# Minibinder swaps against a bacterial dienelactone hydrolase domain-containing protein

Target, dienelactone hydrolase domain-containing protein (the sequence may be one domain of it): MSETLTVTTADRSFDCYVARPDVVGTYPVIIVIQEIFGVNAGIRSIADNYAAKGYIAVAPDLFWRTDPGIQLSEANEADVAKAFSMYQAYDFDHGVQDIAATISAARTMEGSTGKVGVTGYCLGGLMTYLAAARTDGDAFAAYYGGGTDQYLHEAKHIGAPLLYHLAGADEYIGPEAQAQIKAALEGKADAEVHVYPGRDHAFARPGGSHYDHDDATLANSRTDEFFARTLR

Starting minibinder: MEIVYMNDLSPANQEVLIGFLKKNFGDRPGFDADEIEDVIAYEEDGAYYVVVEFPDYDLEYEVPGMAKFNFARLFRYLLRLLREKRAQ

The two are predicted to dock like this:
């Protein structure tokens, strides 16, 4: 079952996609952070899957300031050009503020236990890492967050559990960047880093050109176990 | 060495590349987006470079660390499109 949540930040608001378990009850909330294509069919499917697992899933529209409600496909060339245009204009600091507002709303939304986890992929992976350093969310699971290596000085601010999935042969996140991320996080008691050898960027995106069933299943299983122990 | 030339790209992808350059280098001395004749982008030893050609001079930049992931993703996408076009 799906719906919309409107989140207010300062004098403006934005919409979130919401998926709920079929059984009425109280559940932890998982915030699902988009890639550069908006809260599209893929992100909504991920949110729906969390709802089937006994979470309220909330996907905030990170592109709301310029392109509210945009849903793009990586299979369409014009959509990909649009996505890159939005990505290069995106302000990460505003993005983290929007995620913080979403966390606050998620704690008090109908049916919430007050426990809020955050997960995200690529752009959403970076935004999840930054949210771990800058917000009061309860648990964070990031997938192949491009640019994380530029923000490792903030790792000391991460107080909540963090799970980080790296694609070992990621063509955009090179070996030196991966080594730096691992080094910064493996020293933290509540941080876990997993590298998937031979996997390229977005190996966990269903229908993506780099999708790998076995390693996507493994990474998602680890995230499921992580949220079960941190949010329940 | 794999190279992307802006003038080989579709108009939409040229605009994306120019938008990236304006954001990251638009305040640099001599940069004038309206006078760009071509852009040569390439990767060497894990770093990314752009040569921006103007009528009377060229400017060469290394893509800064803060923009590197964004550019790497764009660059690899543009290369794939160009390879697919040549294979048809």
């Amino acid at each position: 079952m799906s719906e919309t949540l409107t989140v207010t930040t300062a004098d403006r608001s934005f919409d979130c996609y919401v998926a709920r378990p079929d059984v009425v009850g109280t559940y932890p909330v998982i915030i699902v952070i988009q890639e550069i294509f908006g809260v599209n069919a893929g992100i909504r499917s991920i949110a729906d899957n969390y709802a089937a697992k006994g979470y309220i899933a909330v996907a905030p529209d990170l592109f709301w300031r310029t392109d509210p409600g945009i849903q793009l496909s990586e299979a369409n060339e014009a959509d990909v050009a649009k996505a890159f245009s939005m990505y290069q204009a995106y302000d990460f600091d505003h993005g983290v503020q929007d995620i913080a507002a979403t966390i606050s709303a998620a704690r008090t939304m109908e049916g919430s236990t007050g426990k809020v986890g955050v997960t995200g992929y690529c752009l959403g992976g970076l935004m999840t890492y930054l949210a771990a350093a800058r917000t009061d969310g309860d648990a964070f699971a990031a997938y192949y967050g491009g640019g994380t290596d530029q923000y490792l000085h903030e790792a000391k601010h991460i107080g909540a559990p963090l799970l980080y999935h790296l694609a070992g042969a990621d063509e955009y996140i090179g070996p030196e960047a991966q080594a730096q991320i691992k080094a910064a996080l493996e020293g933290k008691a509540d941080a876990e880093v997993h590298v998937y050898p031979g996997r390229d960027h977005a190996f966990a995106r269903p229908g993506g050109s780099h999708y790998d069933h076995d390693d996507a299943t493994l990474a998602n299983s680890r995230t499921d176990e992580f949220f079960a122990r941190t949010l329940r | 060495m794999e190279i992307v030339y802006m003038n080989d790209l579709s108009p939409a992808n040229q605009e994306v590349l120019i938008g990236f350059l304006k954001k990251n280098f638009g305040d640099r001395p001599g940069f004038d987006a309206d006078e760009i004749e071509d852009v040569i982008a390439y990767e060497e030893d894990g770093a990314y470079y752009v040569v921006v050609e103007f009528p009377d001079y060229d400017l060469e930049y290394e893509v800064p660390g803060m923009a590197k992931f964004n550019f790497a993703r764009l660059f690899r996408y543009l290369l794939r499109l160009l390879r697919e076009k040549r294979a048809q």

Every structure and outcome described here is a prediction model's view of the interface, not a laboratory measurement.

## Tyr77 to Leu

The first candidate changed Tyr77, in the binder's second helix, to Leu. Predicted affinity decreased sharply, and the swap was dropped. Tyr77 had packed against the target's Val80 and Phe84. With Leu there, the model no longer placed the binder with confidence, so no new contacts can be read. Leu is greasy but has no aromatic ring, which may be what this spot missed.

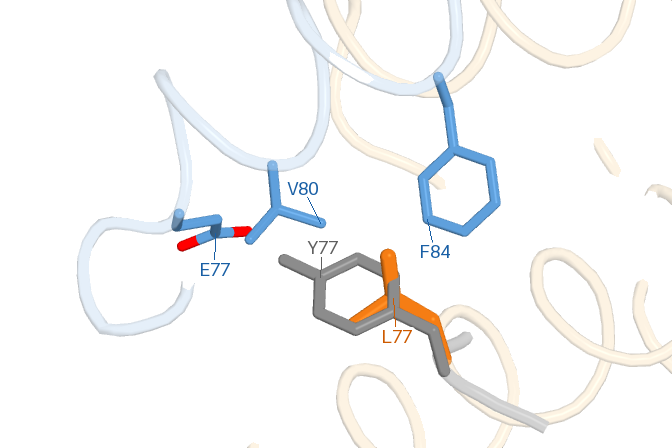
Close-up of Tyr77 to Leu, with the old side chain in gray, the new one in orange and target residues Glu77, Val80 and Phe84 in blue. The close-ups each come from a single predicted structure, whose polar contacts are dashed; some don't hold up in repeat predictions, and the text doesn't count them.

## Val16 to Ile with Arg73 to Tyr

This candidate paired Val16 to Ile, in the first helix, with Arg73 to Tyr, in the second. Predicted affinity was lower than for the best design so far, which stayed the starting one. Ile16 kept its packing on the target's Ala81 and Phe84 and its backbone hydrogen bond to Gln88. Tyr73 still packed on Ile36, Phe84 and Tyr172, but gave up Arg73's salt bridge with Glu35, along with its uneasy closeness to the like-charged Arg205. The pair alone could not show which swap did the harm.

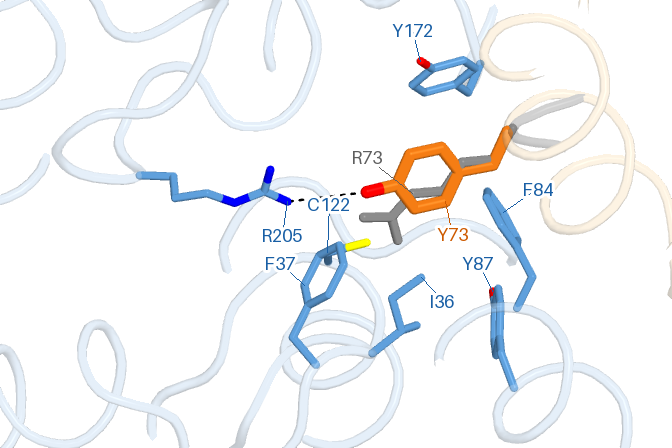
Close-up of Arg73 to Tyr, with target residues including Ile36, Phe84, Tyr172 and Arg205.

## Val16 to Ile

Here Val16 to Ile was tried alone. It was predicted to be damaging, and Val16 was kept. Ile16 still packed on the target's Ala81, but this time lost both Phe84 and the backbone hydrogen bond to Gln88. The larger side chain may be harder to fit here, although the previous candidate kept those contacts with the same residue.

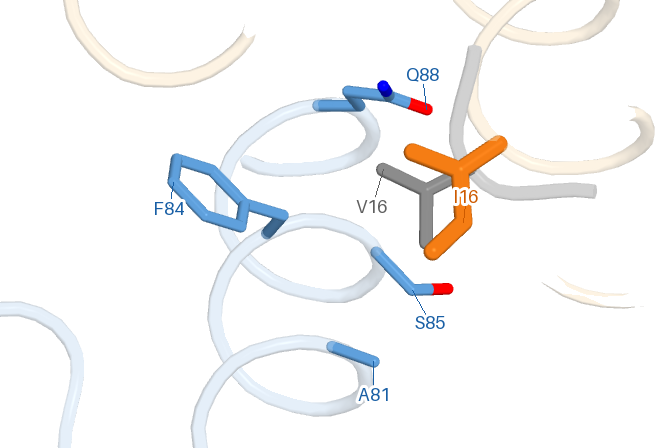
Close-up of Val16 to Ile, with target residues Ala81, Phe84, Ser85 and Gln88.

## Leu81 to Tyr

Next, Leu81, near the end of the second helix, became Tyr. Predicted binding was reduced, so Leu81 stayed. Both side chains packed on the target's Glu77, and the contacts do not explain the loss.

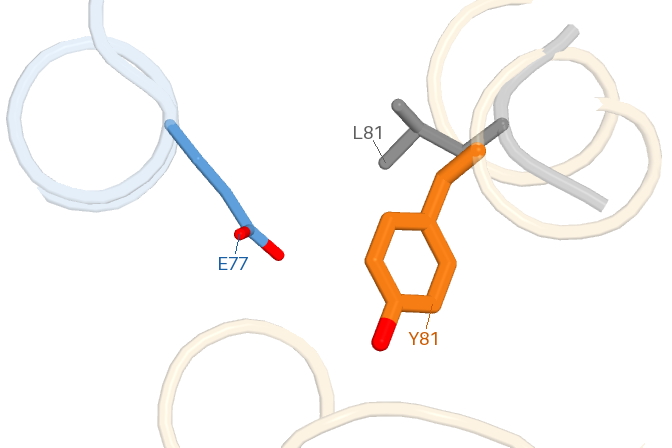
Close-up of Leu81 to Tyr, with target residue Glu77.

## Arg73 to Tyr with Leu74 to Phe

Two neighbors in the second helix changed together, Arg73 to Tyr and Leu74 to Phe. Predicted affinity increased by a large margin, and both swaps were carried forward. Tyr73 packed on the target's Ile36, Phe84, Cys122 and Tyr172, in place of Arg73's salt bridge with Glu35 and its packing on three of those residues. Phe74 stayed on Phe84, as Leu74 had been. Elsewhere, the binder's Arg80 gained a salt bridge with Glu171 and a hydrogen bond to Tyr172, while Lys23 lost its packing on Gln88. Aromatic side chains plausibly suit this greasy patch, but the two swaps were not separated.

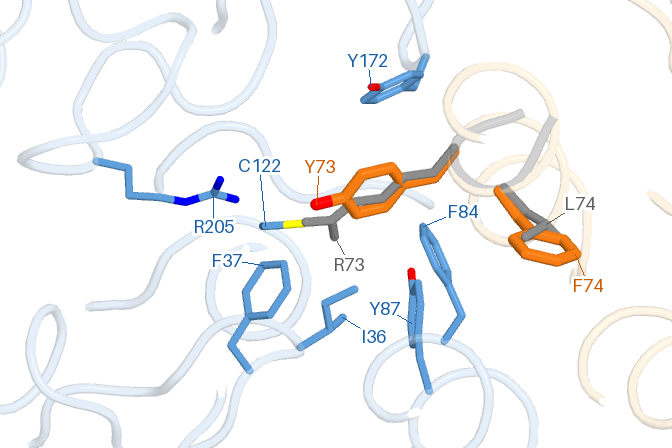
Close-up of Arg73 to Tyr and Leu74 to Phe, with target residues including Ile36, Phe84, Cys122 and Tyr172.

## Phe20 to Val with Arg80 to Phe

This candidate combined Phe20 to Val, in the first helix, with Arg80 to Phe, in the second. Predicted affinity was far lower, and neither swap was kept. Val20 packed on the target's Gln88 but lost the backbone hydrogen bond that residue 20 had made to it, and Val16 lost its own. Phe80 found no steady partner in place of Arg80's links to Glu171 and Tyr172. An uncharged ring cannot replace a salt bridge, which may be part of the cost.

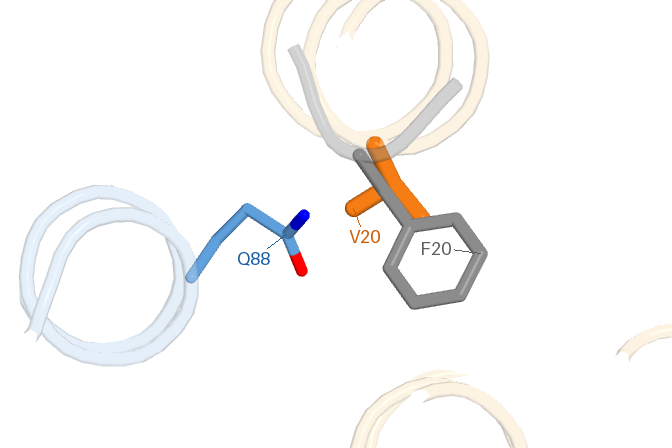
Close-up of Phe20 to Val, with target residue Gln88.

## Val16 to Leu

Val16 was then changed to Leu. The swap was predicted to be strongly damaging and was left behind. Leu16 packed on the target's Ala81 and Ser85 instead of Ala81 and Phe84, and the backbone hydrogen bond to Gln88 disappeared. Tyr73 also lost Cys122, and Arg80 lost both Glu171 and Tyr172. As with Ile, added bulk at this position may disturb the fit.

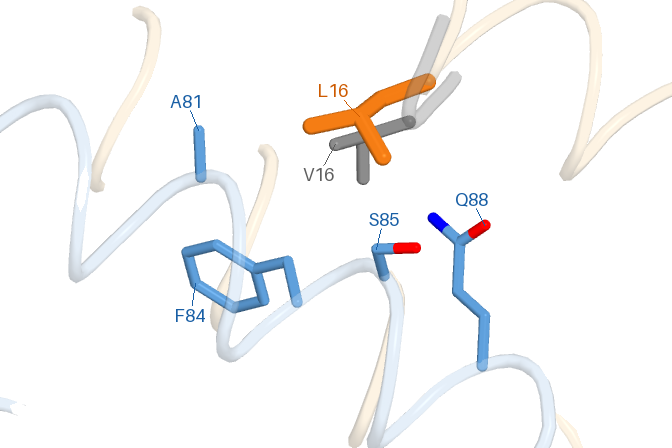
Close-up of Val16 to Leu, with target residues Ala81, Phe84, Ser85 and Gln88.

## Lys23 to Asp with Phe69 to Glu

Lys23 to Asp, in the first helix, came together with Phe69 to Glu, in the second. Predicted binding was greatly reduced, and the best design so far did not change. Lys23's side chain had hydrogen-bonded to the backbone of the target's Gln88; Asp23 held nothing steadily. Phe69 had packed on Tyr87, Cys122, Gly146, Tyr172, Ile173 and His201, whereas Glu69 reached only Gly147, with packing and a hydrogen bond to its backbone. Val16's backbone hydrogen bond and Met66's packing also went. New contacts from Phe20 to Gln88, Tyr73 to Tyr87 and Arg80 to His210 did not make up for this. A charged side chain is probably a poor stand-in for Phe in that largely greasy pocket, though the pair leaves the blame unshared.

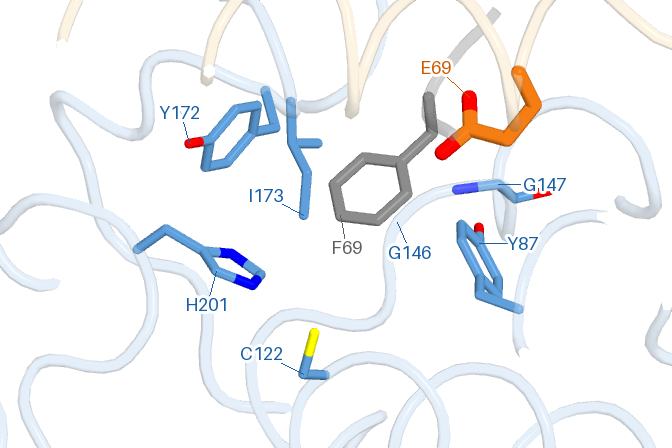
Close-up of Phe69 to Glu, with target residues including Tyr87, Cys122, Tyr172, Ile173 and His201.

## Met66 to Tyr

Met66, in the second helix, was changed to Tyr. Predicted affinity was about unchanged, and Met66 was retained. Met66 had packed on the target's Gln150 and Tyr151, while Tyr66 made only slight contact with Gln150. Those contacts may therefore contribute little.

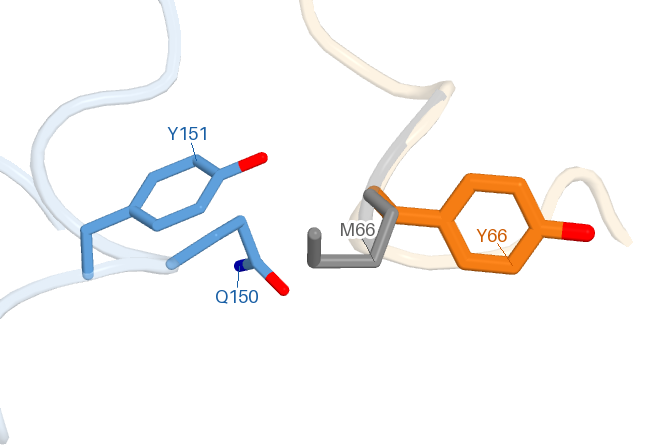
Close-up of Met66 to Tyr, with target residues Gln150 and Tyr151.

## Tyr73 to Leu

Tyr73, by now part of the best design so far, was swapped for Leu. Predicted affinity was lower, so Tyr73 remained. Leu73 still packed on the target's Phe84 and Tyr172 but lost Ile36 and Cys122, while Lys23 regained packing on Gln88. The smaller, non-aromatic side chain probably covers less of this patch.

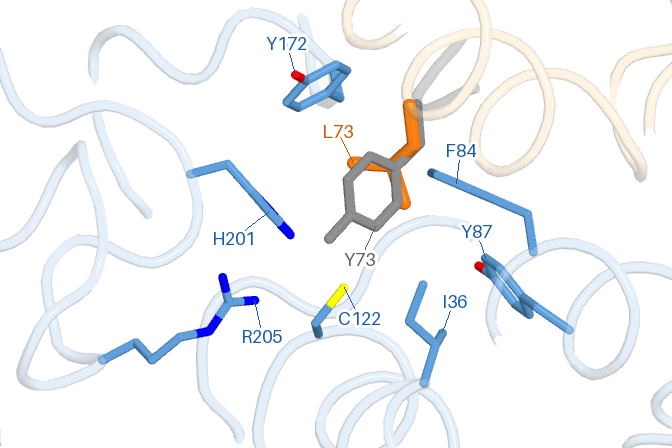
Close-up of Tyr73 to Leu, with target residues including Ile36, Phe84, Cys122 and Tyr172.

## Phe20 to Arg with Tyr73 to Phe

Phe20 to Arg, in the first helix, was joined by Tyr73 to Phe, in the second. The combination was predicted to be severely damaging and went no further. The model gave no reliable placement, so the fate of Phe20's backbone hydrogen bond to the target's Gln88, and of Tyr73's packing, is unknown. Neither swap could be singled out.

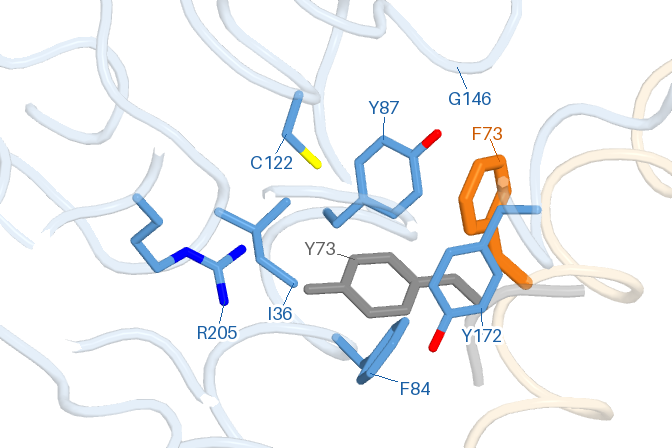
Close-up of Tyr73 to Phe, with target residues including Ile36, Phe84, Cys122 and Tyr172.

## Asn13 to Phe

Asn13, in the first helix, became Phe. Predicted affinity increased, and Phe13 joined the best design so far. Asn13 had made only slight contact with the target's Ala81, whereas Phe13 packed on Glu77, Val80 and Ala81. A larger, greasier side chain likely makes better use of this surface than a small polar one.

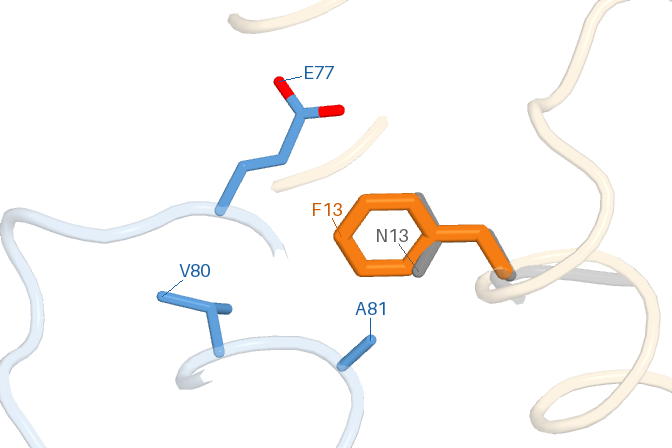
Close-up of Asn13 to Phe, with target residues Glu77, Val80 and Ala81.

## Tyr73 to Phe

With Phe13 in place, Tyr73 to Phe was tried alone. Predicted binding was reduced, and Tyr73 was kept. Phe73 still packed on the target's Ile36, Phe84 and Tyr172 but not on Cys122, and the neighboring Ala72 lost its packing on Tyr172. Since the two side chains differ only by a hydroxyl, that polar group seems to help here.

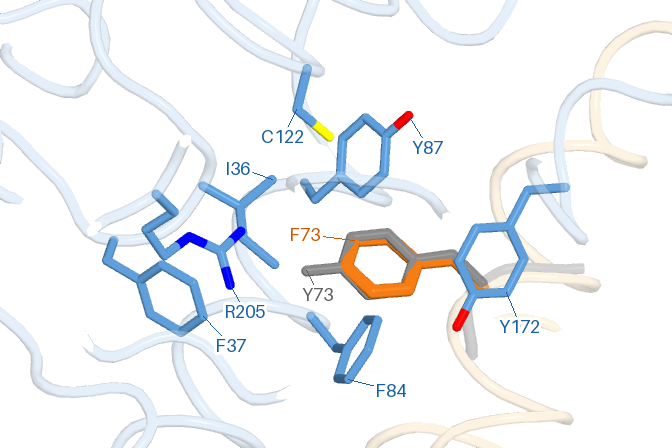
Close-up of Tyr73 to Phe, with target residues including Ile36, Phe84, Cys122 and Tyr172.

## Asn70 to Glu with Arg76 to Tyr

Two second-helix swaps came together, Asn70 to Glu and Arg76 to Tyr. Predicted affinity was higher, and both were carried forward. Glu70 kept its packing on the target's Tyr87 but lost Gln88. Tyr76 packed on Glu171 and Tyr172, just as Arg76 had. These contacts do not account for the gain, nor do they show which swap supplied it.

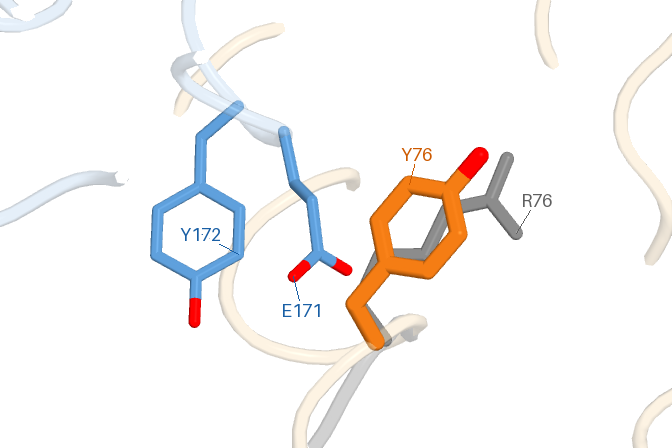
Close-up of Arg76 to Tyr, with target residues Glu171 and Tyr172.

## Phe13 to Ile with Phe20 to Ser

Both swaps in this candidate sat in the first helix, Phe13 to Ile and Phe20 to Ser. Predicted affinity decreased sharply, and both Phe residues stayed. Ile13 held the target's Glu77 and Ala81 but lost Val80, while residue 20 made only slight contact with Gln88 before and after. Ser10 gained a hydrogen bond to Glu77. Met66 traded Gln150 and Tyr151 for Phe92, and Phe69 lost Cys122. Losing two aromatic rings may have hurt, but their shares are unknown.

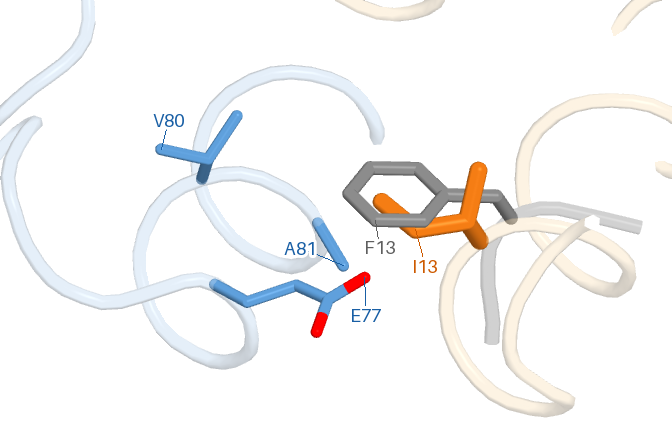
Close-up of Phe13 to Ile, with target residues Glu77, Val80 and Ala81.

## Glu70 to Lys with Phe74 to Trp

In the second helix, Glu70 became Lys and Phe74 became Trp. Predicted affinity was much lower, and the best design so far stood. Lys70's side chain hydrogen-bonded to the backbone of the target's Tyr87, Gln88 and Tyr90 and packed on Tyr87, Gln88 and Phe92. Trp74 still packed on Phe84. New packing also appeared from Phe20 to Gln88, Phe69 to Gly147 and Tyr73 to Tyr87. Against that, Val16 lost its backbone hydrogen bond to Gln88, and Met66 lost Gln150 and Tyr151. The contacts leave the size of the drop unexplained.

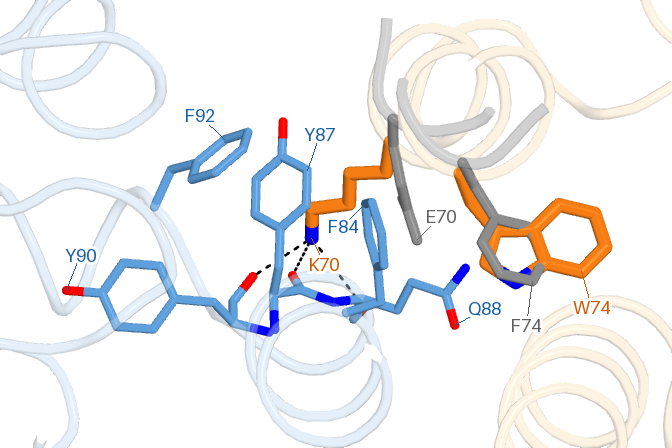
Close-up of Glu70 to Lys and Phe74 to Trp, with target residues Phe84, Tyr87, Gln88, Tyr90 and Phe92.

## Tyr76 to Asn with Leu81 to Tyr

Tyr76 to Asn was paired with Leu81 to Tyr, both in the second helix. The pair was predicted to be damaging and was not adopted. Asn76 packed on the target's Tyr172 but lost Glu171. Tyr81 kept its packing on Glu77 and added a hydrogen bond to it. Phe20 gained packing on Gln88, while Ala72 lost Tyr172. Asn's smaller side chain may cover less surface, but the Tyr81 swap had also lowered predicted affinity when tried alone.

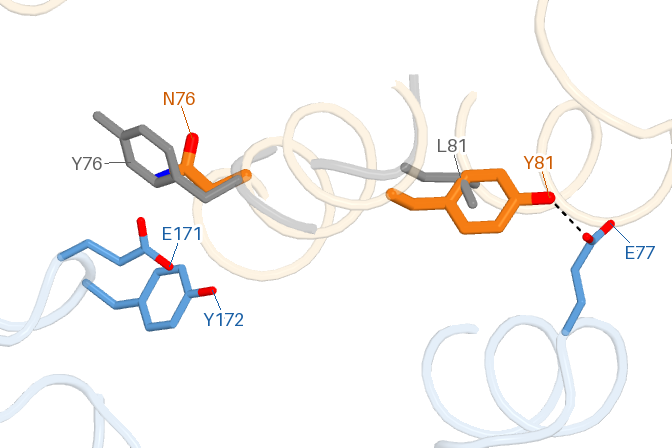
Close-up of Tyr76 to Asn and Leu81 to Tyr, with target residues Glu77, Glu171 and Tyr172.

## Met66 to Asp with Tyr76 to Arg

Met66 to Asp was combined with Tyr76 to Arg, again in the second helix. The two were predicted to be tolerated, with affinity about the same, and neither was carried forward. Asp66 made only slight contact with the target's Gln150, in place of Met66's packing on Gln150 and Tyr151. Arg76 packed on Glu171 and Tyr172, as Tyr76 had. The level result fits a modest role for residue 66, though opposing effects could have canceled.

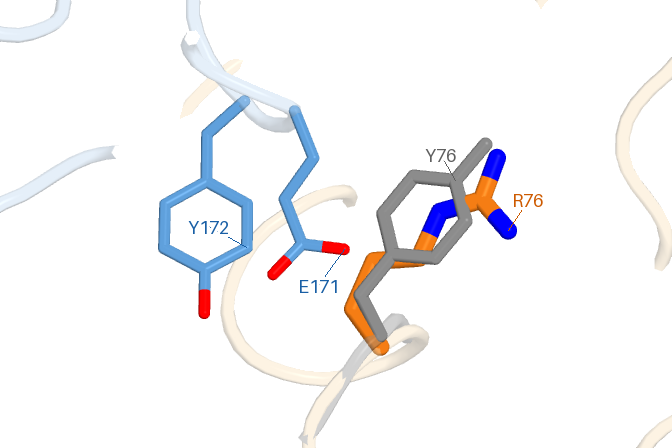
Close-up of Tyr76 to Arg, with target residues Glu171 and Tyr172.

## The overall best design

The overall best was the candidate that brought in Glu70 and Tyr76. It differed from the start by Phe13, Glu70, Tyr73, Phe74 and Tyr76, and its predicted affinity was far higher.

Final minibinder: MEIVYMNDLSPAFQEVLIGFLKKNFGDRPGFDADEIEDVIAYEEDGAYYVVVEFPDYDLEYEVPGMAKFEFAYFFYYLLRLLREKRAQ

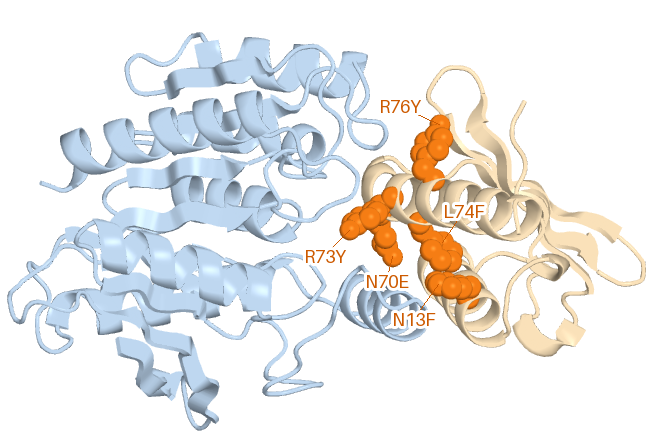
The whole final complex, with the target in pale blue, the binder in pale orange and the side chains that differ from the start as orange spheres.

## What this target wants from a binder

The predictions favor two binder helices that lay greasy, mostly aromatic side chains over the target's Val80, Ala81 and Phe84 and the nearby patch around Ile36, Cys122 and Tyr172. Tyr73 is the best-tested choice: Leu and Phe each lowered predicted affinity alone. Tyr77 also looks important, since Leu was far worse. Phe13 improved on Asn; Ile looked poor there, but only alongside a change at Phe20.

Position 16 favors the compact Val, with Ile worse and Leu far worse. Leu81 is preferred over Tyr, even though Tyr could hydrogen-bond to the target's Glu77. Phe69, Phe74, Phe20 and Lys23 are best kept, with less certainty, because their replacements were tested only in pairs. The same doubt applies to Arg80, whose positive charge pairs with the target's Glu171.

Position 66 appears forgiving. Position 76 accepted Tyr or Arg in the pairs tested, while Asn appeared only in a worse pair. Glu70 belongs to the best design, but its own effect was never isolated.

The predictions advise against extra bulk at position 16, and suggest caution about putting charge into the pocket filled by Phe69. They also warn against counting contacts: the Lys70 and Trp74 pair gained several and was still predicted to bind far less well.